Side-chain replacements in a nanobody against a plasmid maintenance killer protein

The target was a bacterial plasmid maintenance system killer protein, modelled from a sequence that may represent just one domain.

Target sequence: MIGGFRHKGLDEIHRTGKSRRIGAGHIRKCVRILQLLEAAEQPDDMNIAGFRLHGLQGNPKRWSVRVTGNYRITFGWLGENAWDVDLEDYH

The site combined the target's N-terminal segment, two helical stretches and a patch near the C terminus. The binder was a nanobody of 123 residues.

Starting nanobody sequence: QWQLVESGGGLVQAGGSLRLSCTASGFTFSIVSMGWYRQTAGNEREWVAFIFSYGGTIYADSVKGRFTISRDNAKNTVYLQMNSLKPEDTAVYYCAARASYEVRGTYVRIAYWGQGTPVTVSS

Here is the predicted structure of the unmutated complex.
């Protein structure tokens, strides 16, 4: 389940299916990622074809899934919840 | 006070159908996402289906094609139509509401749960 967002545009997408804060070419993939993240019970549930799930180095532990282009949705995990869900630009 | 009340559970033969309902009060139903979860004795609660406030739906692989989630915002009610039931679907089914709040620039999500409705599928 999603416990919280760092990125306002992702919160808007998850509540309404749209946001003006995120480029139009990324919206559909963000919607899909967030829908499946809401249903996830553990980080490995995001190991889905095309998402390129991987763990990030650091403490606390975070994970990354690919949106499109250089954009990633990243998140931490505590209990049954994804936390600090963010949209990051990786060049 | 937020309230979620499930109904429609019962005993049914394998291959049969049931329709669960969850009626909500104490919040603006049209702006929240709704879900169904189920739990068997001694196990963790498992996600079944989710319907987003904008109308999107998702299903667990174990129920896809057999279960349908829907909502009626005029009645503050979410439904789970369960067809082709199997003994493995036996569980207590819980309705959940998922709401977002902004707290000091962070967007936090909270779950509200009903009391559950038991479903038994006999072979």
């Amino acid at each position: 389940m999603i416990g919280g967002f760092r990125h306002k545009g992702l919160d808007e997408i998850h509540r309404t299916g749209k946001s003006r804060r995120i480029g139009a070419g990324h919206i559909r993939k963000c919607v899909r990622i967030l829908q499946l993240l809401e249903a996830a019970e553990q980080p490995d549930d995001m190991n889905i074809a095309g998402f390129r799930l991987h763990g990030l180095q650091g403490n606390p532990k975070r994970w990354s899934v690919r949106v499109t282009g250089n954009y990633r949705i990243t998140f931490g995990w505590l209990g049954e919840n994804a936390w600090d869900v963010d949209l990051e630009d990786y060049h | 006070q937020w309230q979620l009340v499930e109904s429609g559970g019962g005993l049914v033969q394998a291959g049969g159908s049931l329709r669960l309902s969850c009626t909500a009060s104490g919040f603006t139903f049209s702006i929240v996402s709704m879900g169904w979860y189920r739990q068997t004795a001694g196990n963790e609660r498992e996600w079944v289906a989710f319907i987003f406030s904008y109308g999107g739906t998702i299903y667990a692989d174990s129920v896809k094609g057999r279960f349908t989630i829907s909502r009626d915002n005029a009645k503050n009610t979410v439904y789970l139509q369960m067809n082709s039931l199997k003994p493995e679907d036996t569980a207590v089914y819980y309705c959940a509401a998922r709401a977002s709040y902004e707290v000091r620039g962070t967007y936090v999500r909270i779950a509200y749960w009903g009391q559950g409705t038991p479903v038994t599928v006999s072979s």

Residues are numbered sequentially along each chain, without an antibody numbering scheme. At the start, the nanobody's second complementarity-determining region (CDR2) lay against the helical surface around target His14, Gln35 and Glu38, while CDR3 ran along the N-terminal segment and made backbone hydrogen bonds with target Gly3 and Phe5. All structures and effects on binding were computed, and none was tested by experiment. Each variant was made from, and compared with, the best design so far, called the parent.

The replacement Phe52Asn, in CDR2, was predicted to impair binding severely. In the parent, the phenylalanine ring rested against target His14, Gln35 and Glu38; with asparagine, the nanobody could not be placed reliably on the target. A small polar amide probably could not substitute for the broad face of the ring.

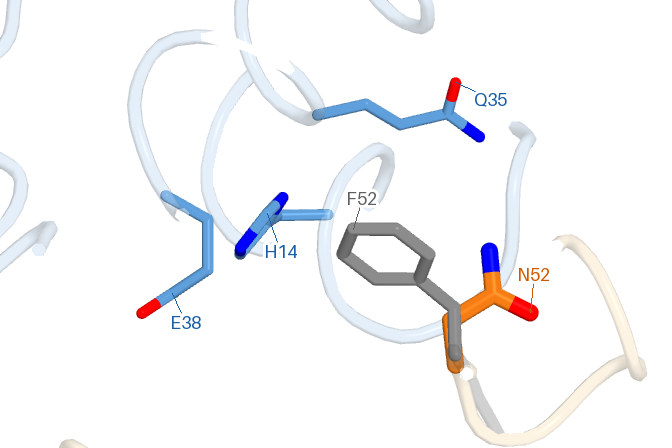
Phe52Asn is shown with the variant laid onto the parent's pose, the old side chain in gray, the new one in orange, and target His14, Gln35 and Glu38 in blue. In every panel, a dashed line is a polar contact in that particular model; a bond that most other predictions lack is treated as absent in the text.

With Thr106Tyr, in CDR3, computed binding went up. Threonine had only grazed target Phe5. Tyrosine lay against target Gly4, Phe5, Arg6, Trp83 and Asp84, and formed hydrogen bonds to both the side chain and the backbone of Asp84. The longer side chain apparently helped by spanning the N-terminal segment and the C-terminal patch. This variant became the parent.

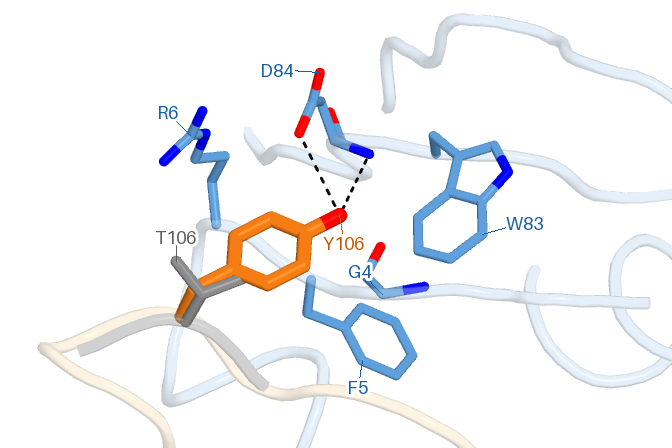
Thr106Tyr is shown with target Gly4, Phe5, Arg6, Trp83 and Asp84.

The CDR3 variant Ser100Arg was inferior by the score and was set aside. Serine had made a hydrogen bond to target Asp11 and touched target Arg15. Arginine formed a salt bridge with Asp11, and binder Val108 gained contact with target Trp83, but the new positive charge also sat near Arg15. Repulsion between the two arginines may have outweighed the salt bridge, since a charged side chain feels all its charged neighbors.

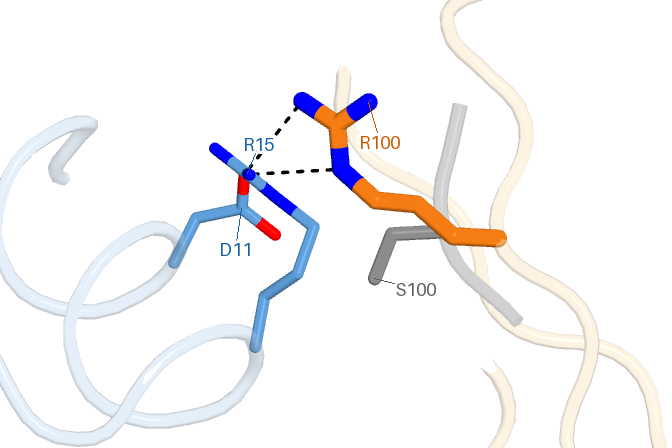
Ser100Arg is shown beside target Asp11 and Arg15.

Computed binding went down sharply with Phe52Ser. Where the ring had covered target His14 and Gln35, serine scarcely reached Gln35, and a new contact between binder Ile58 and target Leu36 did not make up the difference. As with asparagine, the likely cause was lost packing surface. Even polar target residues have rings and methylene groups on which an aromatic side chain can rest.

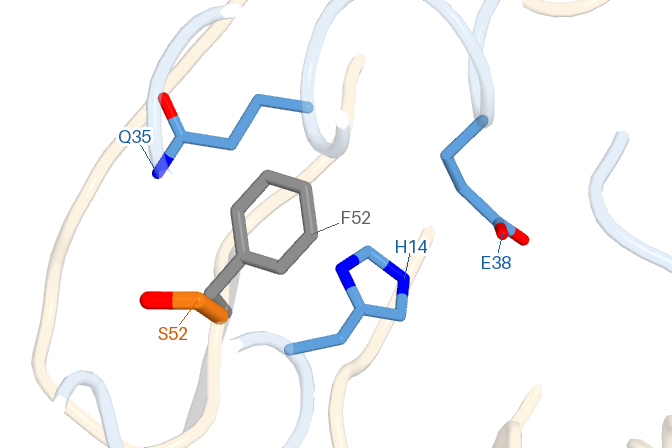
Phe52Ser is shown with target His14, Gln35 and Glu38.

Val108Phe and Arg109Tyr were made together in CDR3, and the modelled interface improved. Valine had only brushed target Gly3 and Gly4, whereas phenylalanine lay against target Trp83. At position 109, tyrosine kept the backbone hydrogen bond to target Gly3 and the contacts with Phe5 and His14. It gave up arginine's salt bridge to Glu38 and packing against Ile2 and Gly3, but took over from binder Ser100 a hydrogen bond to target Asp11 and a contact with Arg15. Added aromatic packing may explain the gain, although neither replacement could be credited separately. Both were carried forward.

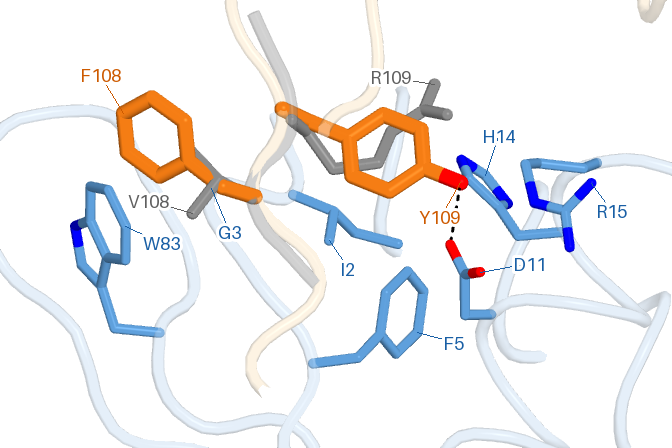
Val108Phe and Arg109Tyr are shown with target Ile2, Gly3, Phe5, Asp11, His14, Arg15 and Trp83.

Combining Ile58Asn in CDR2 with Tyr106Leu was predicted to impair binding. Isoleucine had rested on target Gln35, while asparagine made only glancing contacts along that helix. Leucine at 106 retained contact with target Arg6 alone and, having no hydroxyl, offered no side-chain hydrogen bond. Either loss could have contributed, and the parent was retained.

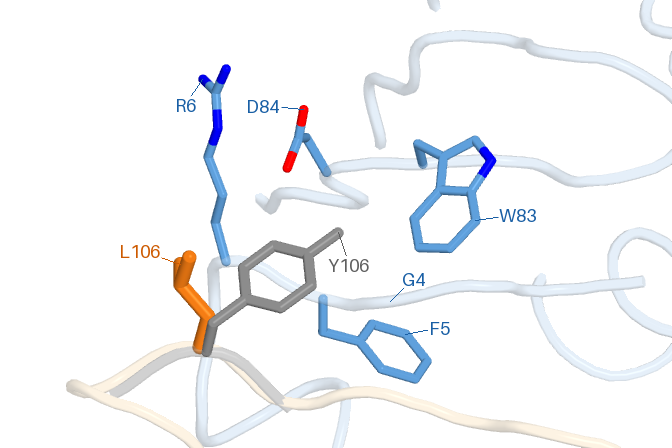
Tyr106Leu is shown with target Gly4, Phe5, Arg6, Trp83 and Asp84.

Ser53Asp, in CDR2, was far inferior by the score. Serine had formed a hydrogen bond to the backbone of target Arg15, and the aspartate variant gave no dependable model of the complex. A serine hydroxyl can donate a hydrogen bond to a backbone carbonyl, which a carboxylate cannot, so the larger, charged group was plausibly a poor fit this close to the target's main chain.

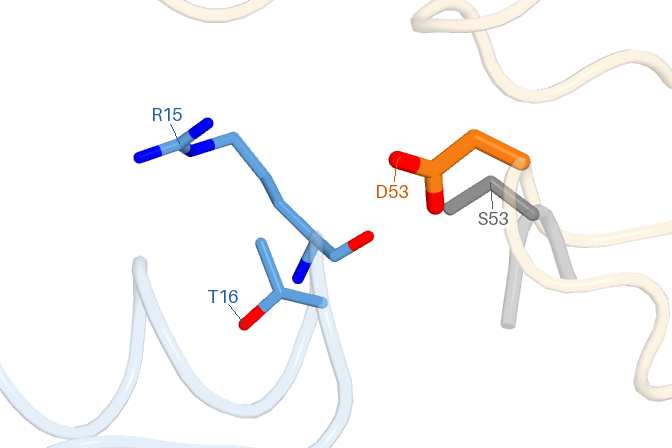
Ser53Asp is shown beside target Arg15 and Thr16.

The pair Phe108Tyr and Tyr109Gln left computed binding essentially unchanged. The ring at 108 still met target Trp83. Glutamine kept the hydrogen bonds to target Gly3 and Asp11 and the contact with Phe5, while exchanging packing on His14 and Arg15 for Ile2 and Gly3. Binder Ser100 also recovered its contacts with target Asp11 and Arg15. Gains and losses seemed to balance, and the pair was not adopted.

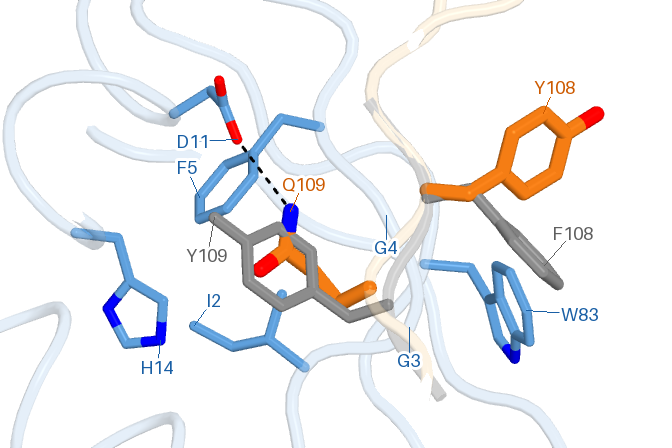
Phe108Tyr and Tyr109Gln are shown with target Ile2, Gly3, Gly4, Phe5, Asp11, His14 and Trp83.

When Phe52Glu was combined with Tyr109Met, the modelled interface deteriorated greatly. Glutamate touched and hydrogen-bonded to target Gln35 but lost His14 and Glu38, and nearby binder Tyr54 lost its own hydrogen bond to Gln35 and its contact with target Val31. Methionine preserved the backbone bond to target Gly3, while the bond to Asp11 passed to binder Ser100. The earlier results at position 52 made loss of that ring the likelier cause, perhaps aggravated by a negative charge near target Glu38, but a contribution from methionine could not be excluded.

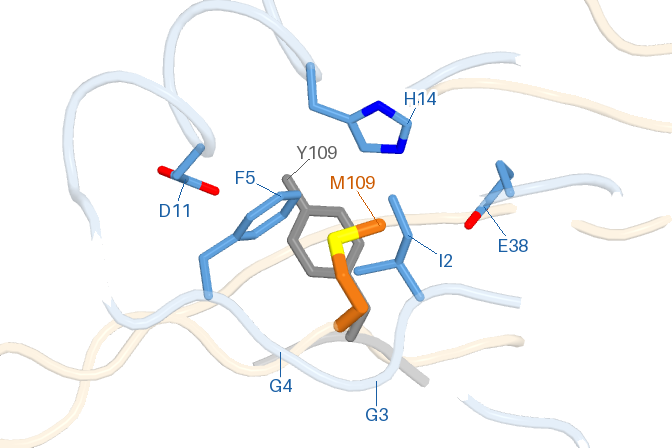
Tyr109Met is shown with target Ile2, Gly3, Gly4, Phe5, Asp11, His14 and Glu38.

Phe52Tyr was inferior to the parent by the score, though less drastically than the other variants at this position. Tyrosine maintained the packing against target His14, Gln35 and Glu38 and added a hydrogen bond to the backbone of Gln35. These contacts did not explain the decline. One possibility was that removing water from the hydroxyl cost more than the new bond returned.

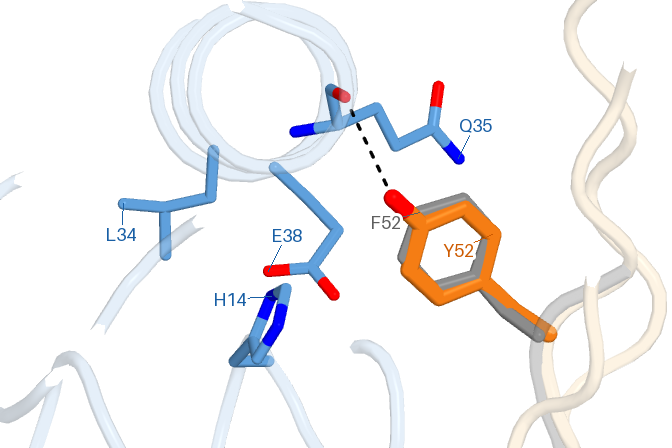
Phe52Tyr is shown with target His14, Leu34, Gln35 and Glu38.

Gly105Asn, in CDR3, made no appreciable difference to predicted binding. Both residues only skimmed target Arg6, although binder Tyr107 gained a contact with it in the variant. Position 105 appeared to lie at the rim of the interface, where an amide could be accommodated without adding much. Glycine was kept.

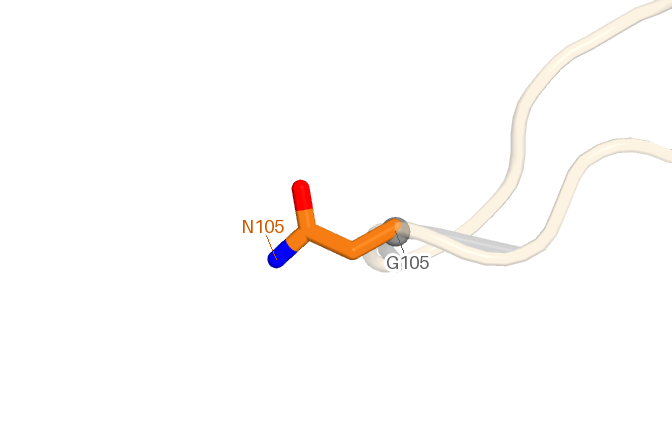
Gly105Asn is shown with no target residue near enough to be drawn.

With Phe50Trp in CDR2 and Tyr107Lys in CDR3, computed binding went down. The contact at position 50 moved from target Glu38 to Ala39. Tyrosine at 107 had made a backbone hydrogen bond with target Phe5 and lain against Phe5, His7, Lys8 and Asp11. Lysine traded these for a salt bridge to Asp11, close to the like charge of Arg15, and binder Tyr106 lost its packing against target Gly4 and Arg6. The charge arrangement recalled Ser100Arg, although the effects of the two replacements could not be separated.

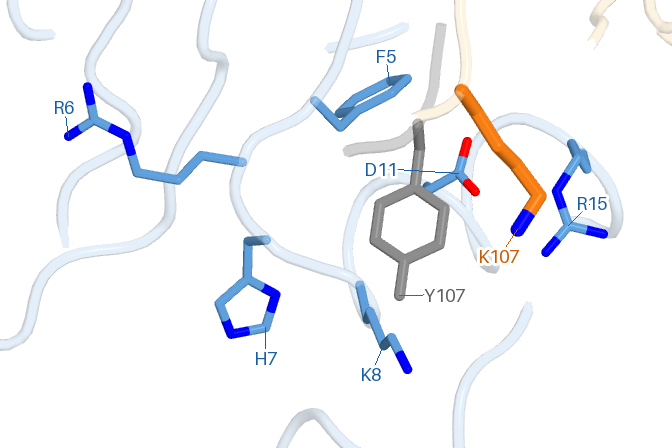
Tyr107Lys is shown with target Phe5, Arg6, His7, Lys8, Asp11 and Arg15.

Phe52Leu together with Ser100Asp was predicted to impair binding severely. No trustworthy arrangement of the complex emerged, so the new contacts could not be assessed. In the parent, Ser100 had only a marginal contact with target Arg15, whereas Phe52 lay against His14, Gln35 and Glu38. Leucine may have lacked the flat surface needed there, or aspartate may have been repelled by target Asp11.

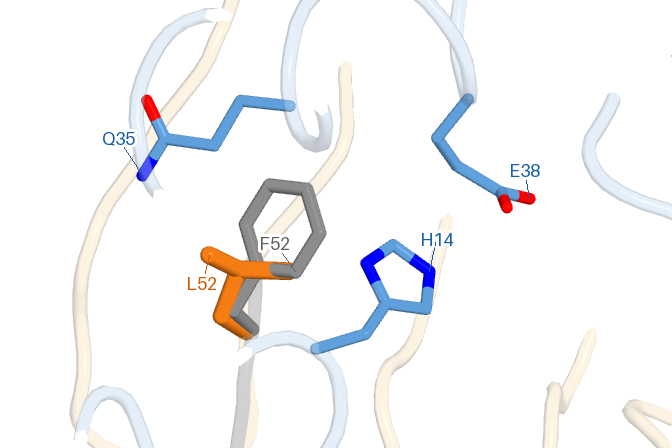
Phe52Leu is shown with target His14, Gln35 and Glu38, with the variant laid onto the parent's pose.

A variant carrying Ser53Gly and Tyr106Phe was about level with the parent by the score. Neither new residue kept a persistent contact with the target, so the hydrogen bonds from both positions disappeared, along with the packing at 106. Binder Phe50 and Phe52 also lost contact with target Glu38 and His14, respectively. Meanwhile, binder Ser33 gained a hydrogen bond to target Glu38, and binder Tyr37 reached target Ala39 and Glu41. The nanobody seemed to have shifted and found compensating contacts, so an even outcome did not imply that the original side chains had been idle. The parent was retained.

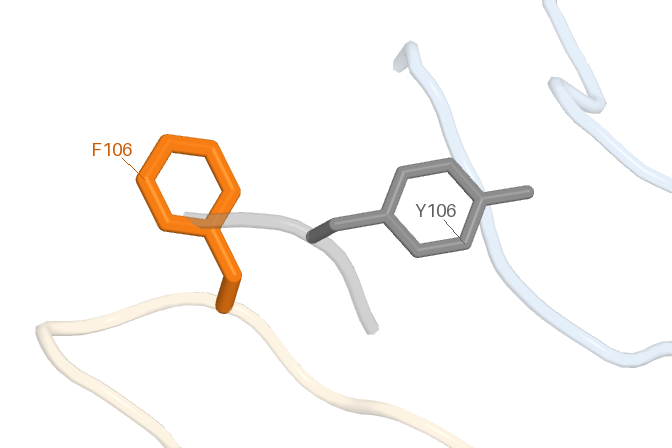
Tyr106Phe is shown with the parent laid onto the variant's pose and no target residue near enough to be drawn.

Tyr109Trp was superior by the score and became the parent. Tryptophan preserved the backbone bond with target Gly3, the hydrogen bond to Asp11 and the packing against Phe5, His14 and Arg15, while binder Tyr106 lost contact with target Trp83. The unchanged partners at 109 did not account for the gain, but the larger indole ring may have covered them more fully while still supplying a hydrogen-bond donor.

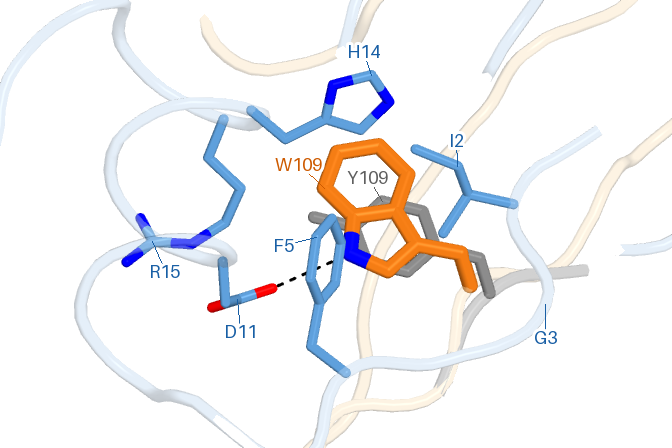
Tyr109Trp is shown with target Ile2, Gly3, Phe5, Asp11, His14 and Arg15.

After Ile31Phe, in CDR1, computed binding stayed about the same. Neither side chain made lasting contact with the target, so the added ring presumably had nothing to rest on. The replacement was not carried forward.

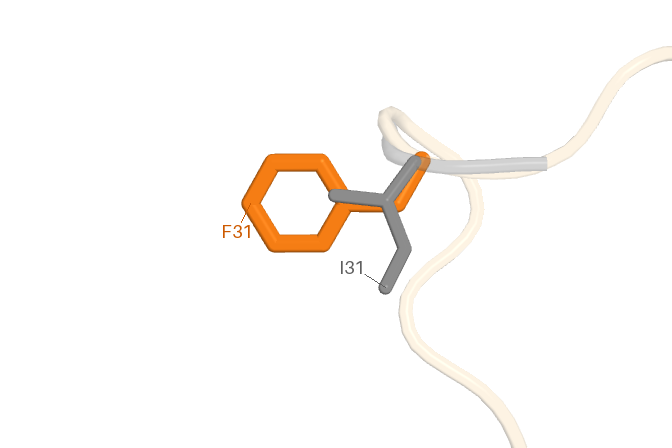
Ile31Phe is shown with no target residue near enough to be drawn.

The CDR3 pair Arg98Tyr and Ser100Thr was far inferior by the score, and the variant could not be positioned on the target with confidence. Arginine had touched target Met1, hydrogen-bonded to the backbone of Ile2 and formed a salt bridge with Glu38, whereas serine had only brushed Asp11 and Arg15. Losing the arginine's reach and charge was the more plausible cause, but that replacement was not tested alone.

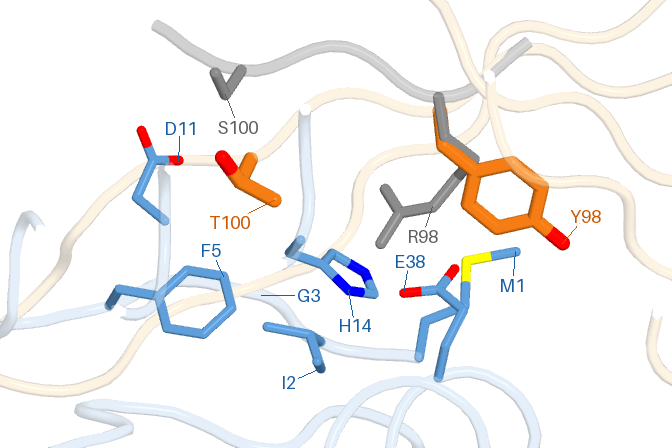
Arg98Tyr and Ser100Thr are shown with target Met1, Ile2, Gly3, Phe5, Asp11, His14 and Glu38, with the variant laid onto the parent's pose.

The best design overall was the Tyr109Trp variant, which differed from the starting nanobody by Thr106Tyr, Val108Phe and Arg109Trp. It was far superior to the start by the score, and its interface was predicted with confidence.

Final nanobody sequence: QWQLVESGGGLVQAGGSLRLSCTASGFTFSIVSMGWYRQTAGNEREWVAFIFSYGGTIYADSVKGRFTISRDNAKNTVYLQMNSLKPEDTAVYYCAARASYEVRGYYFWIAYWGQGTPVTVSS

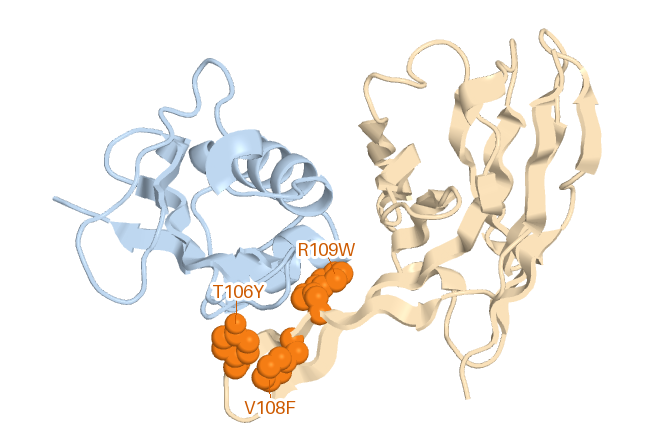
The whole final complex is shown with the target in pale blue, the binder in pale orange, and the side chains that differ from the start as orange spheres.

Against this target, the predictions favored an aromatic stretch of CDR3 held along the N-terminal segment by backbone hydrogen bonds from binder positions 107 and 109. Tyrosine suited 106, where it reached target Asp84, although phenylalanine was tolerated in a double variant with rearranged contacts. The preferred design also had tyrosine at 107, a ring at 108 against target Trp83, and tryptophan at 109, which combined broad packing with a hydrogen bond to target Asp11. On the helical surface, the clearest preference was for phenylalanine at binder position 52, accompanied by a small, uncharged residue at 53. Binder Arg98, paired with target Glu38, also appeared worth preserving.

The predictions disfavored every replacement tried at binder position 52, even tyrosine, as well as aspartate at 53. Variants with a positive charge at 100 or 107 also fared poorly, suggesting that target Asp11, with Arg15 beside it, was better approached with a neutral hydrogen-bond donor than with a salt bridge.